# Side-chain swaps in a minibinder against a bacterial ATPase

The target is a bacterial ATPase sequence, possibly a single domain of the protein. The site considered here is an extended helical surface bearing both hydrophobic and charged side chains.

Target sequence: MLSLVDKIVSLEKEADSIVDEAHTRSKSILKSADEDFALYRDRMTADIEARLARFKAETEKHFEESLARASQKHAERLRALSGLGEEFTVLQVNKILDRFHNW

Starting binder, 92 residues: SKIKKIKKLLIEIDNIQFKIQMKMINFNKIWDILDETEDSLDEYEPGAPPGGKKAIKKLKKEVKKLKKKLKKEQKKNSKKGFKKLKKIAKKL

Here is the predicted structure of the unmutated complex.
């Protein structure tokens, strides 16, 4: 809940001790401020939600493409590993061990 | 048969590396969405009425908390993945 609501409650308590003319003026000021803030909040919320919806769609497409490329490369590596001969298999093992050795 | 066993372990290593890559892609996606949210809030903060600036700053703090939690989770998953890879590599 926004601080404007707290301000309204505070002004309502003060209005209990104010004469009719000052009471009317205070109420008009509060109404105008509340309306301005509500319009800003609604505009900001709608704009941010629209921007985020577009960004999410573009981001999801980008990362889906990345996932597809990674999946394709994974399938290619699995096929290559299935076809390895003994000598090449040993070379791959040594490359992997070197990587973890340097960690 | 030894070659067949070694090929199985190499495939298992590649599958684990792929899974780590997939998780990292997903972490990066969520991170980018949080960055865009912060950028949008930064754009609106200077023109906000009173009280609106305070609300925007509170939302930015929540986004930063989420980024912190996400970063901690990403580090935890990376460590777990590397431990699995090391364990399998020792079998070779």
């Amino acid at each position: 809940m926004l601080s404007l609501v707290d301000k309204i409650v505070s002004l309502e308590k003060e209005a209990d001790s104010i004469v009719d003319e000052a009471h009317t003026r205070s109420k008009s000021i509060l109404k105008s401020a509340d309306e301005d803030f509500a319009l800003y909040r609604d505009r900001m919320t709608a704009d941010i939600e629209a921007r985020l919806a577009r960004f999410k769609a573009e981001t999801e497409k980008h990362f889906e493409e990345s996932l597809a490329r990674a999946s394709q490369k994974h399938a290619e590596r699995l096929r290559a590993l299935s076809g390895l001969g003994e000598e090449f298999t040993v070379l791959q093992v040594n490359k992997i061990l070197d990587r973890f050795h340097n960690w | 048969s030894k070659i067949k066993k070694i090929k199985k372990l190499l495939i298992e290593i590649d599958n684990i590396q792929f899974k780590i890559q997939m998780k990292m892609i997903n972490f990066n996606k969520i991170w980018d969405i949080l960055d865009e949210t912060e950028d949008s809030l930064d754009e609106y903060e200077p023109g906000a009425p009173p009280g609106g600036k305070k609300a925007i700053k509170k939302l930015k703090k929540e986004v930063k908390k989420l980024k912190k939690k996400l970063k901690k989770e990403q580090k935890k998953n990376s460590k777990k993945g590397f431990k699995k890879l090391k364990k399998i590599a020792k079998k070779l």

All structures and binding changes described here are computed predictions, not experimental observations. Each candidate is compared with the parent, the best design up to that point.

## 1. Binder positions 10, 41 and 55

The swaps are leucine 10 to serine, leucine 41 to histidine and alanine 55 to serine. The starting binder has no reliable placement on the target, so its contacts are unknown. Applied to this binder, the swaps are predicted to be detrimental to binding. The candidate also lacks a reliable placement, leaving no contacts to explain the result, and is set aside.

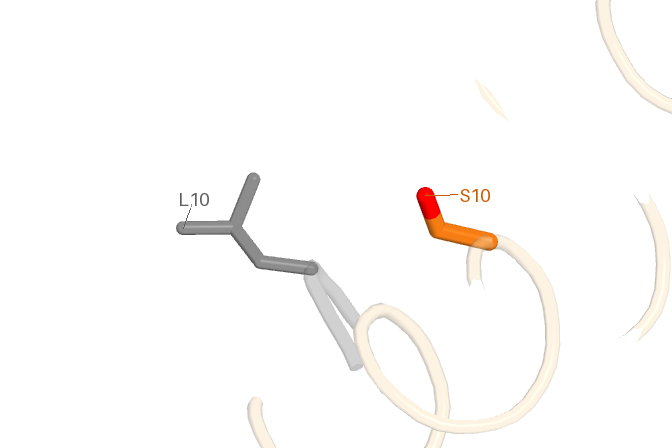
Leucine 10 to serine in superposed designs, with the old side chain gray and the new orange; target residues, blue in these close-ups, are too distant to appear here. The close-ups each come from a single predicted structure, whose polar contacts are dashed; the text follows the consensus of the predictions, so the two can differ.

## 2. Binder positions 14 and 82

This candidate changes aspartate 14 to glutamate and phenylalanine 82 to tyrosine, neither with known contacts. Relative to the parent, it is predicted to be a better binder, and it becomes the new parent.

A well-defined complex now emerges. Binder Glu14 hydrogen-bonds to target His74, forms a salt bridge with Arg77 and packs against both and Leu78, while binder Tyr82 rests on target Trp103. Glutamate's extra methylene may bring the carboxylate within reach of its partners, although neither swap is tested alone.

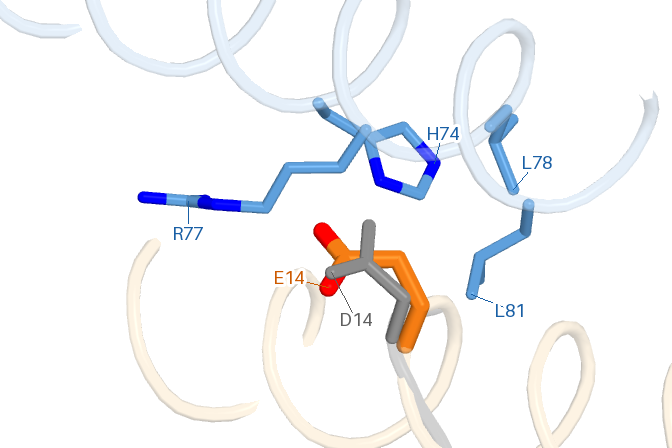
Aspartate 14 to glutamate, with target His74, Arg77, Leu78 and Leu81.

## 3. Binder positions 18 and 82

The swaps are phenylalanine 18 to leucine and tyrosine 82 to phenylalanine. In the parent, Phe18 lies against target Ala70, Ser71 and His74, and Tyr82 against target Trp103. Applied to the parent, the pair is predicted to strongly disfavor binding and is discarded. The complex is no longer well defined. Leucine may cover this patch less fully than a flat ring, but the lost tyrosine hydroxyl could also matter.

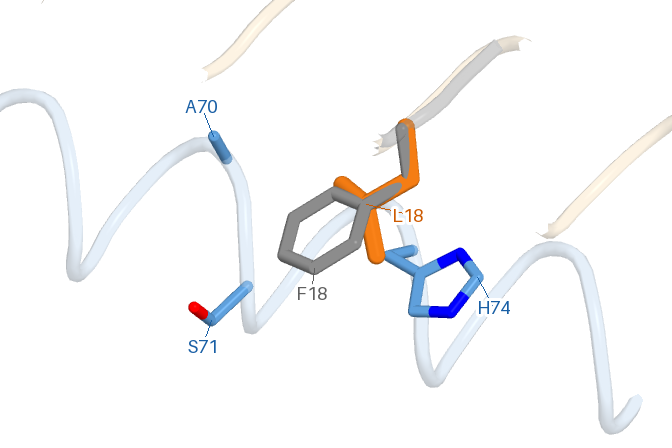
Phenylalanine 18 to leucine in superposed designs, with target Ala70, Ser71 and His74.

## 4. Binder positions 11, 18 and 26

Here the swaps are isoleucine 11 to methionine, phenylalanine 18 to leucine and asparagine 26 to tryptophan. Ile11 packs against target Leu78 and Leu81, Phe18 occupies the patch around target Ala70, and Asn26 grazes target Phe63. Grafting these onto the parent greatly loosens its predicted grip, and none is kept. No reliable placement remains even with binder Tyr82 intact, which casts suspicion on the shared swap at position 18.

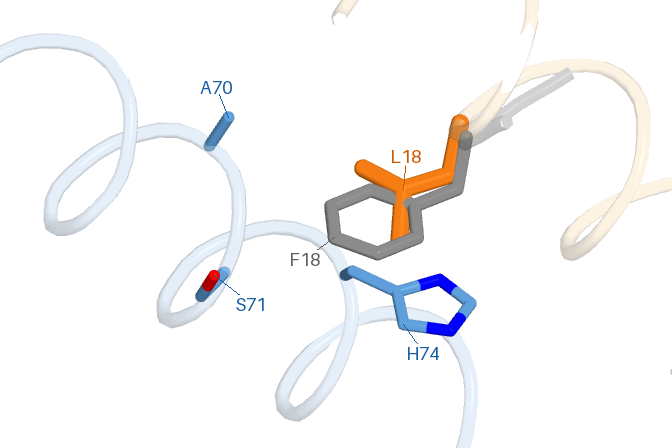
Phenylalanine 18 to leucine in superposed designs, beside target Ala70, Ser71 and His74.

## 5. Binder positions 7, 15 and 18

This candidate changes lysine 7 to tryptophan, asparagine 15 to leucine and phenylalanine 18 to glutamine. Lys7 hydrogen-bonds to the backbone of target Ser82 and Leu84, while Asn15 hydrogen-bonds to target His74, which Phe18 also touches. The variant shows greatly reduced predicted binding and is dropped. It cannot be placed reliably, perhaps because it gives up those hydrogen bonds and the aromatic ring together.

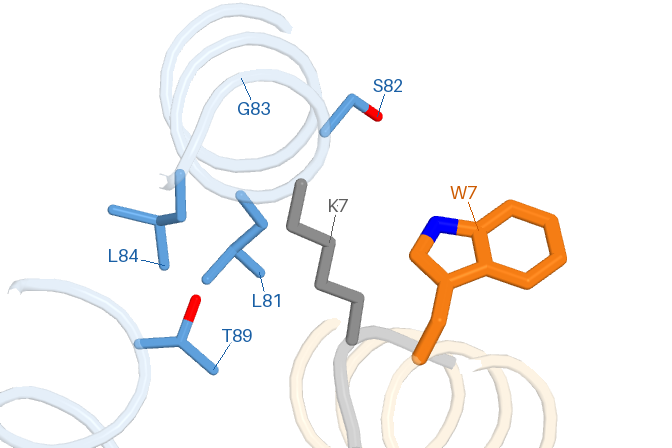
Lysine 7 to tryptophan in superposed designs, with target Leu81, Ser82 and Leu84.

## 6. Binder positions 25, 66 and 78

The swaps are isoleucine 25 to leucine, leucine 66 to alanine and serine 78 to leucine. Only Ile25 has steady contacts, with target Phe63 and Ser66. Applied to this binder, the set is predicted to be beneficial for binding, and all three are carried forward.

Binder Leu25 keeps the same partners, Ala66 only brushes target Ile18, and Leu78 makes no lasting contact. The contacts do not explain the gain, though leucine suits a helix better than isoleucine or serine does.

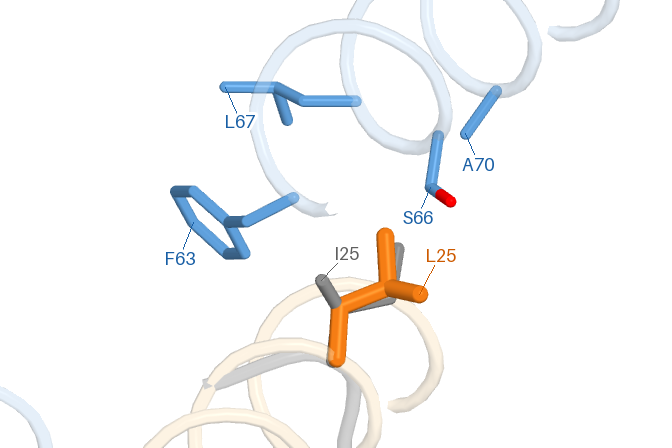
Isoleucine 25 to leucine in superposed designs, with target Phe63, Ser66, Leu67 and Ala70.

## 7. Binder position 17

The single swap is glutamine 17 to leucine, at a residue with no steady target contact. Relative to the parent, the candidate is predicted to be an equivalent binder and is not adopted. Binder Leu17 and Ile20 both gain contact with target Trp103, but this terminal residue may be too mobile to offer useful packing.

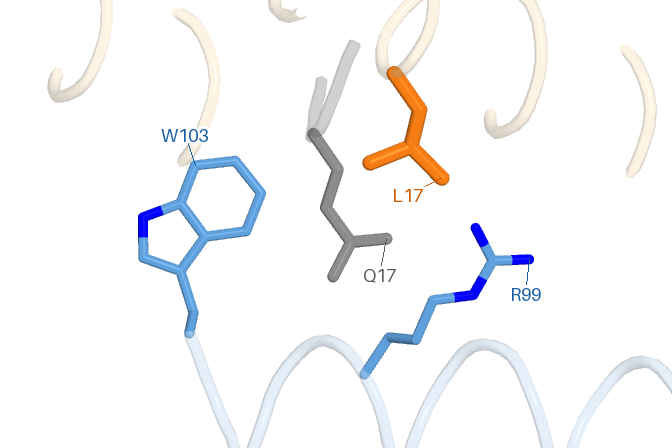
Glutamine 17 to leucine, with target Arg99 and Trp103.

## 8. Binder positions 22, 29 and 55

The swaps are methionine 22 to glycine, lysine 29 to arginine and alanine 55 to glutamine. Met22 packs against target Leu67, and Ala55 grazes target Ile29. Lys29 lies along target Thr59 and Phe63 and forms salt bridges with Glu12 and Glu60. Applied to the parent, the set is predicted to be binding-neutral, so the parent stays.

Binder Arg29 keeps its packing and the bridge to target Glu60. Gly22 loses contact, but binder Leu25 now reaches target Leu67 and Gln55 meets target Phe37, so losses and gains may cancel.

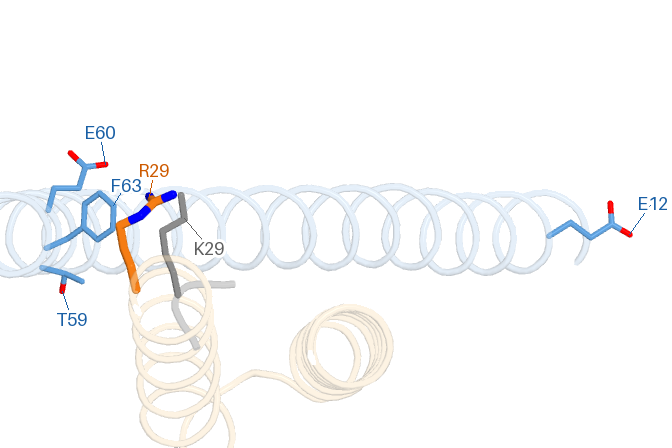
Lysine 29 to arginine, with target Glu12, Thr59, Glu60 and Phe63.

## 9. Binder position 66

This candidate changes alanine 66 to leucine, where the alanine only brushes target Ile18. Grafting the swap onto the parent leaves its predicted grip essentially unchanged, and alanine is retained. The leucine makes no steady contact. This reversal suggests that the gain in candidate 6 came from binder position 25, position 78 or both.

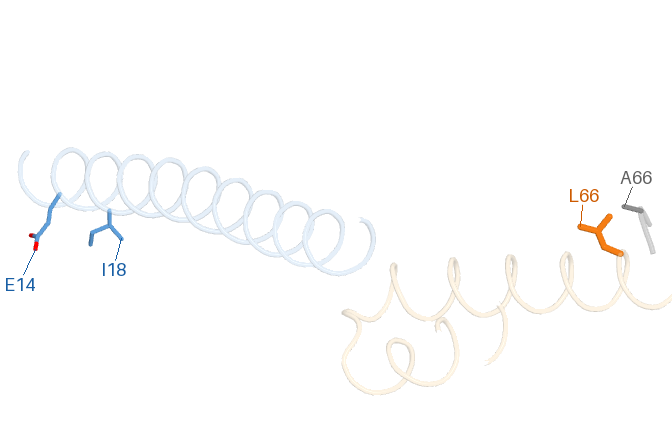
Alanine 66 to leucine, with target Glu14 and Ile18.

## 10. Binder positions 25 and 66

The swaps are leucine 25 to phenylalanine and alanine 66 to serine. Leu25 packs against target Phe63 and Ser66, and Ala66 lightly touches target Ile18. The variant shows reduced predicted binding and is not kept. Binder Phe25 retains both partners and adds target Ala70, while Ser66 has none. The ring may fit less comfortably despite touching more, or serine may weaken the binder's second helix.

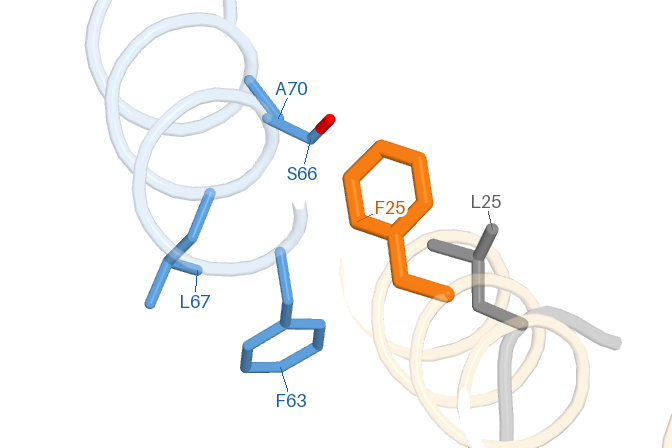
Leucine 25 to phenylalanine, with target Phe63, Ser66, Leu67 and Ala70.

## 11. Binder positions 7 and 25

Here the swaps are lysine 7 to glutamate and leucine 25 to valine. In this parent, Lys7 skims target Leu81 and Ser82, and Leu25 sits on target Phe63 and Ser66. Applied to this binder, the pair is predicted to be highly detrimental to binding and is discarded. No reliable complex forms. Valine may be too short, and glutamate cannot donate hydrogen bonds to backbone carbonyls as lysine can.

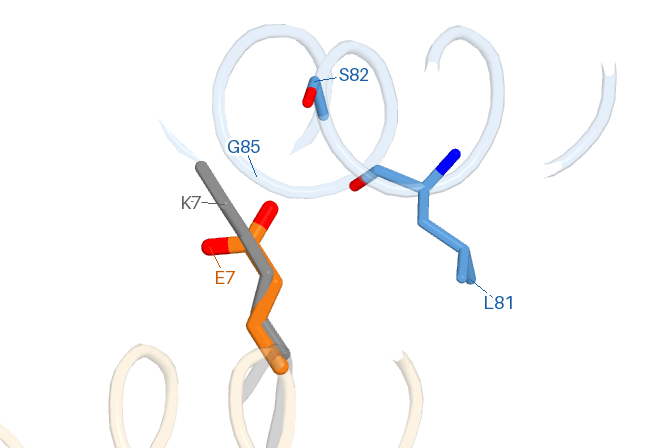
Lysine 7 to glutamate in superposed designs, with target Leu81, Ser82 and Gly85.

## 12. Binder position 51

The swap is glycine 51 to isoleucine, near the start of the second helix, where the glycine grazes target Ile29. Relative to the parent, the candidate is predicted to bind about equally well and is not adopted. Binder Ile51 packs against target Phe37, a contact that is apparently too limited to matter.

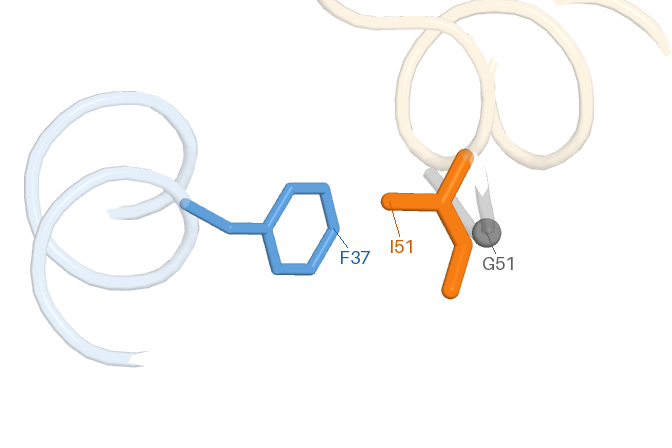
Glycine 51 to isoleucine, with target Phe37.

## 13. Binder positions 21 and 52

The swaps are glutamine 21 to glutamate and glycine 52 to isoleucine. The old residues make only slight contact, with target Ala70 and Ile29 respectively. Applied to the parent, the pair is predicted to favor binding, and both are carried forward.

Binder Ile52 nestles against target Phe37, Tyr40, Arg41 and Met44, Glu21 still grazes target Ala70, and binder Tyr82 gains contact with target Phe100. Filling a largely hydrophobic patch is a plausible source of the gain, though a contribution from Glu21 cannot be excluded.

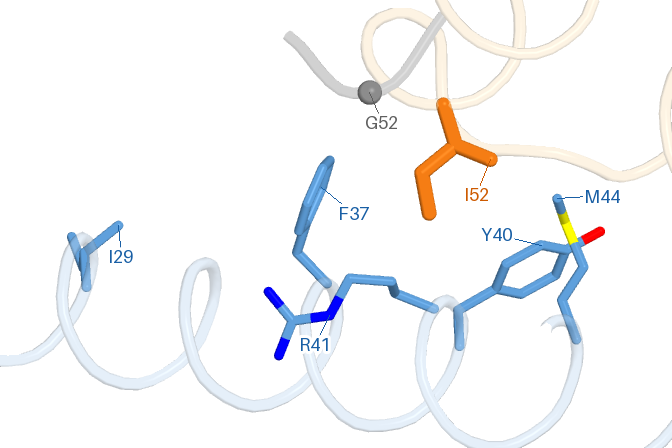
Glycine 52 to isoleucine, with target Phe37, Tyr40, Arg41 and Met44.

## 14. Binder positions 18 and 29

This candidate changes phenylalanine 18 to methionine and lysine 29 to tyrosine. Phe18 covers target Ala70, Ser71 and His74, and Lys29 lies along target Thr59 and Phe63. Grafting the pair onto the parent loosens its predicted grip, so neither is kept.

Binder Met18 keeps the same partners, and Tyr29 adds packing against target Glu60. Binder Leu25 gains target Leu67, while Ile33 loses target Phe55. Removing the ring at position 18 or the positive charge near target Glu60 could account for the decline.

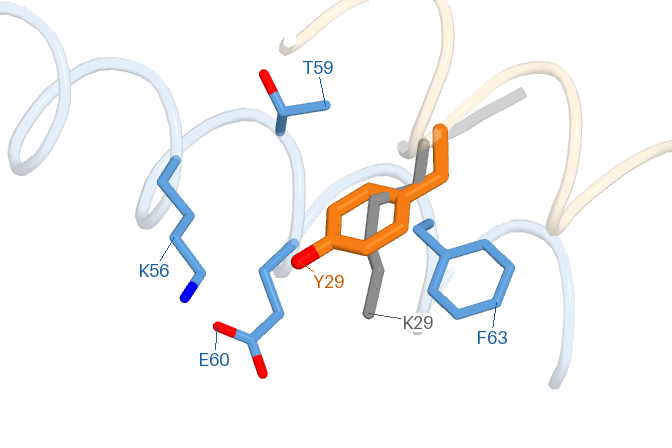
Lysine 29 to tyrosine, with target Lys56, Thr59, Glu60 and Phe63.

## 15. Binder position 40

The single swap is serine 40 to leucine. The serine touches target Ile48 and Arg51 and hydrogen-bonds to the latter. The variant shows improved predicted binding and becomes the parent.

Binder Leu40 packs against target Ile48, Arg51 and now Leu52. The hydrogen bond disappears, as do binder Glu36's salt bridge to target Arg51 and binder Leu85's contact with target Phe100. Burying leucine between two aliphatic side chains probably outweighs polar interactions for which water competes.

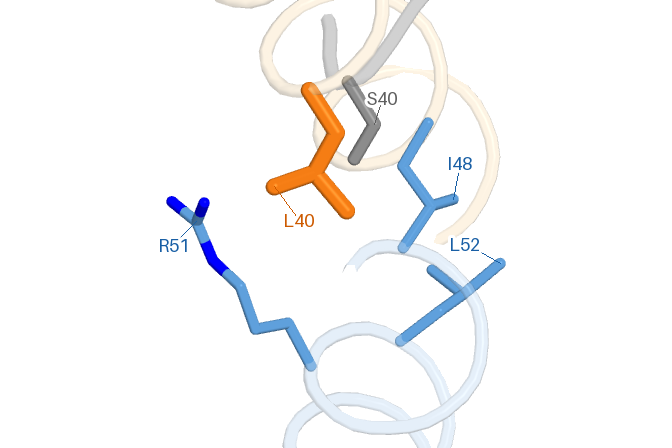
Serine 40 to leucine, with target Ile48, Arg51 and Leu52.

## 16. Binder positions 15, 42 and 55

The swaps are asparagine 15 to phenylalanine, aspartate 42 to serine and alanine 55 to glutamate. Only Asn15 has a steady contact, its hydrogen bond to target His74. Applied to this binder, the set is predicted to be neutral for binding and is not adopted.

Binder Phe15 packs against target His74 and Leu78, possibly compensating for the hydrogen bond. Ser42 makes no contact, Glu55 grazes target Arg41, and binder Tyr82 and Leu85 pick up target Trp103 and Phe100 respectively.

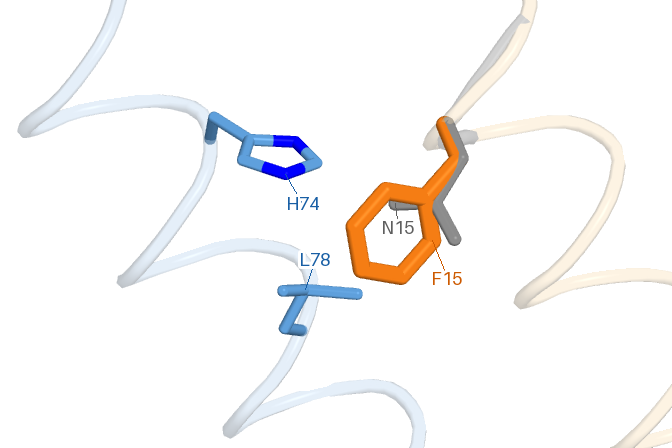
Asparagine 15 to phenylalanine in superposed designs, with target His74 and Leu78.

## 17. Binder positions 13, 21 and 40

Here the swaps are isoleucine 13 to methionine, glutamate 21 to glutamine and leucine 40 to serine. Ile13 has no steady partner, Glu21 rests on target Ala70, and Leu40 on target Ile48, Arg51 and Leu52. Relative to the parent, the candidate is predicted to be a much poorer binder and is discarded.

Binder Ser40 loses target Leu52, Gln21 only skims target Ala70, and binder Lys29 loses its salt bridge to target Glu60. Met13 reaches target Val93, Ile96 and Leu97. Given candidate 15, losing the leucine probably explains part of the drop.

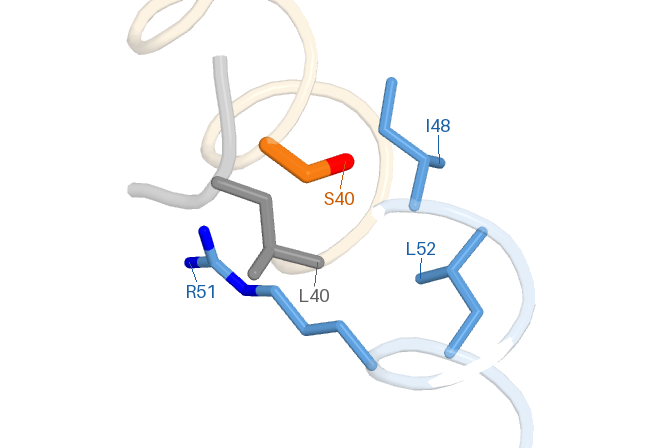
Leucine 40 to serine, with target Ile48, Arg51 and Leu52.

## 18. Binder position 30

The swap is isoleucine 30 to lysine, at a residue without steady target contact. Applied to the parent, it is predicted to be binding-neutral, and the parent stays. The lysine finds no partner either, consistent with a position outside the interface, although binder Leu85 regains contact with target Phe100.

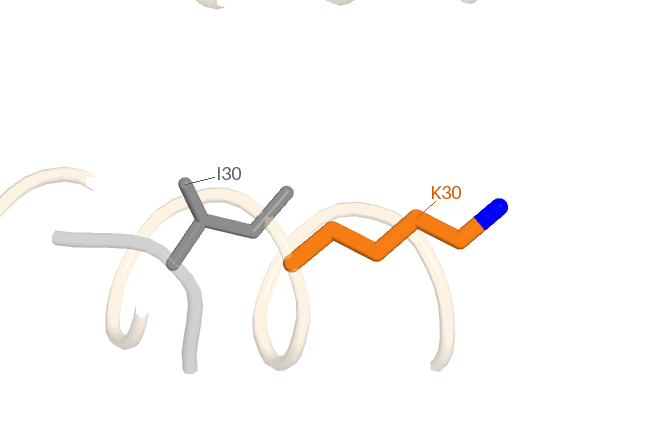
Isoleucine 30 to lysine, with no target residue near enough to be drawn.

## 19. Binder positions 13, 54 and 55

The swaps are isoleucine 13 to methionine, lysine 54 to isoleucine and alanine 55 to glutamate, all at residues lacking steady contacts. Grafting them onto the parent leaves its predicted grip about the same, and none is kept. Only binder Met13 engages the target, at Ile96 and Phe100. Its apparent tolerance here suggests that the reversions at positions 21 and 40 drove the loss in candidate 17.

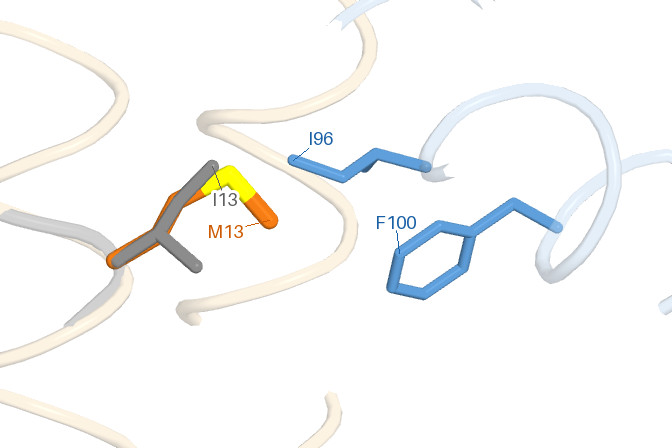
Isoleucine 13 to methionine in superposed designs, with target Ile96 and Phe100.

## Overall design and what the target favors

The best design is candidate 15, which also carries the swaps from candidates 2, 6 and 13. It has a well-defined modelled interface and is predicted to bind far better than the starting binder.

Final binder sequence: SKIKKIKKLLIEIENIQFKIEMKMLNFNKIWDILDETEDLLDEYEPGAPPGIKKAIKKLKKEVKKAKKKLKKEQKKNLKKGYKKLKKIAKKL

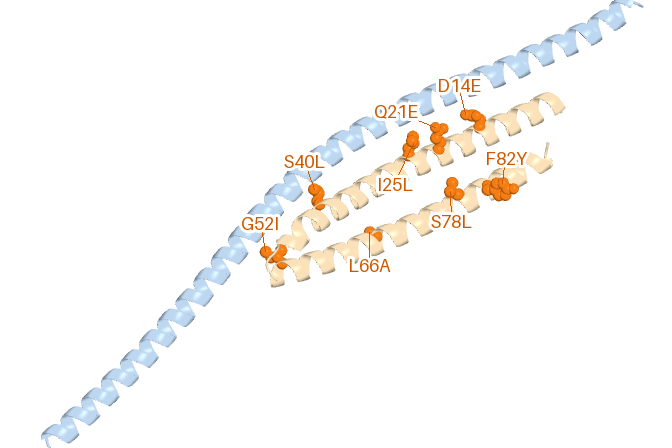
The final complex, with the target pale blue, the binder pale orange and side chains that differ from the start as orange spheres.

The predictions favor a long binder helix laid along the target from Phe88 to Tyr40. At one end, binder Ile3, Leu10 and Ile11 supply aliphatic packing against target Phe88, Leu81 and Leu78, and Lys7 hydrogen-bonds to the backbone of target Ser82. Binder Glu14 offers a long acidic side chain to target His74 and Arg77.

In the middle, the predictions favor an aromatic ring at binder position 18, leucine at 25 against target Phe63, and lysine or arginine at 29 beside target Glu60, though these preferences rest on combined swaps. At the far end, they favor branched hydrophobic residues: binder Leu40 against target Ile48 and Leu52, the most directly supported choice, and Ile52 against target Phe37, Tyr40 and Met44. Nearby, binder Glu43 pairs with target Arg51 and Tyr44 hydrogen-bonds to target Asp47.

The predictions argue against serine at binder position 40, and against combinations that replace Phe18 or Lys7 or put valine or phenylalanine at 25. Extra packing on target Ile96, Phe100 or Trp103 brings no predicted benefit by itself.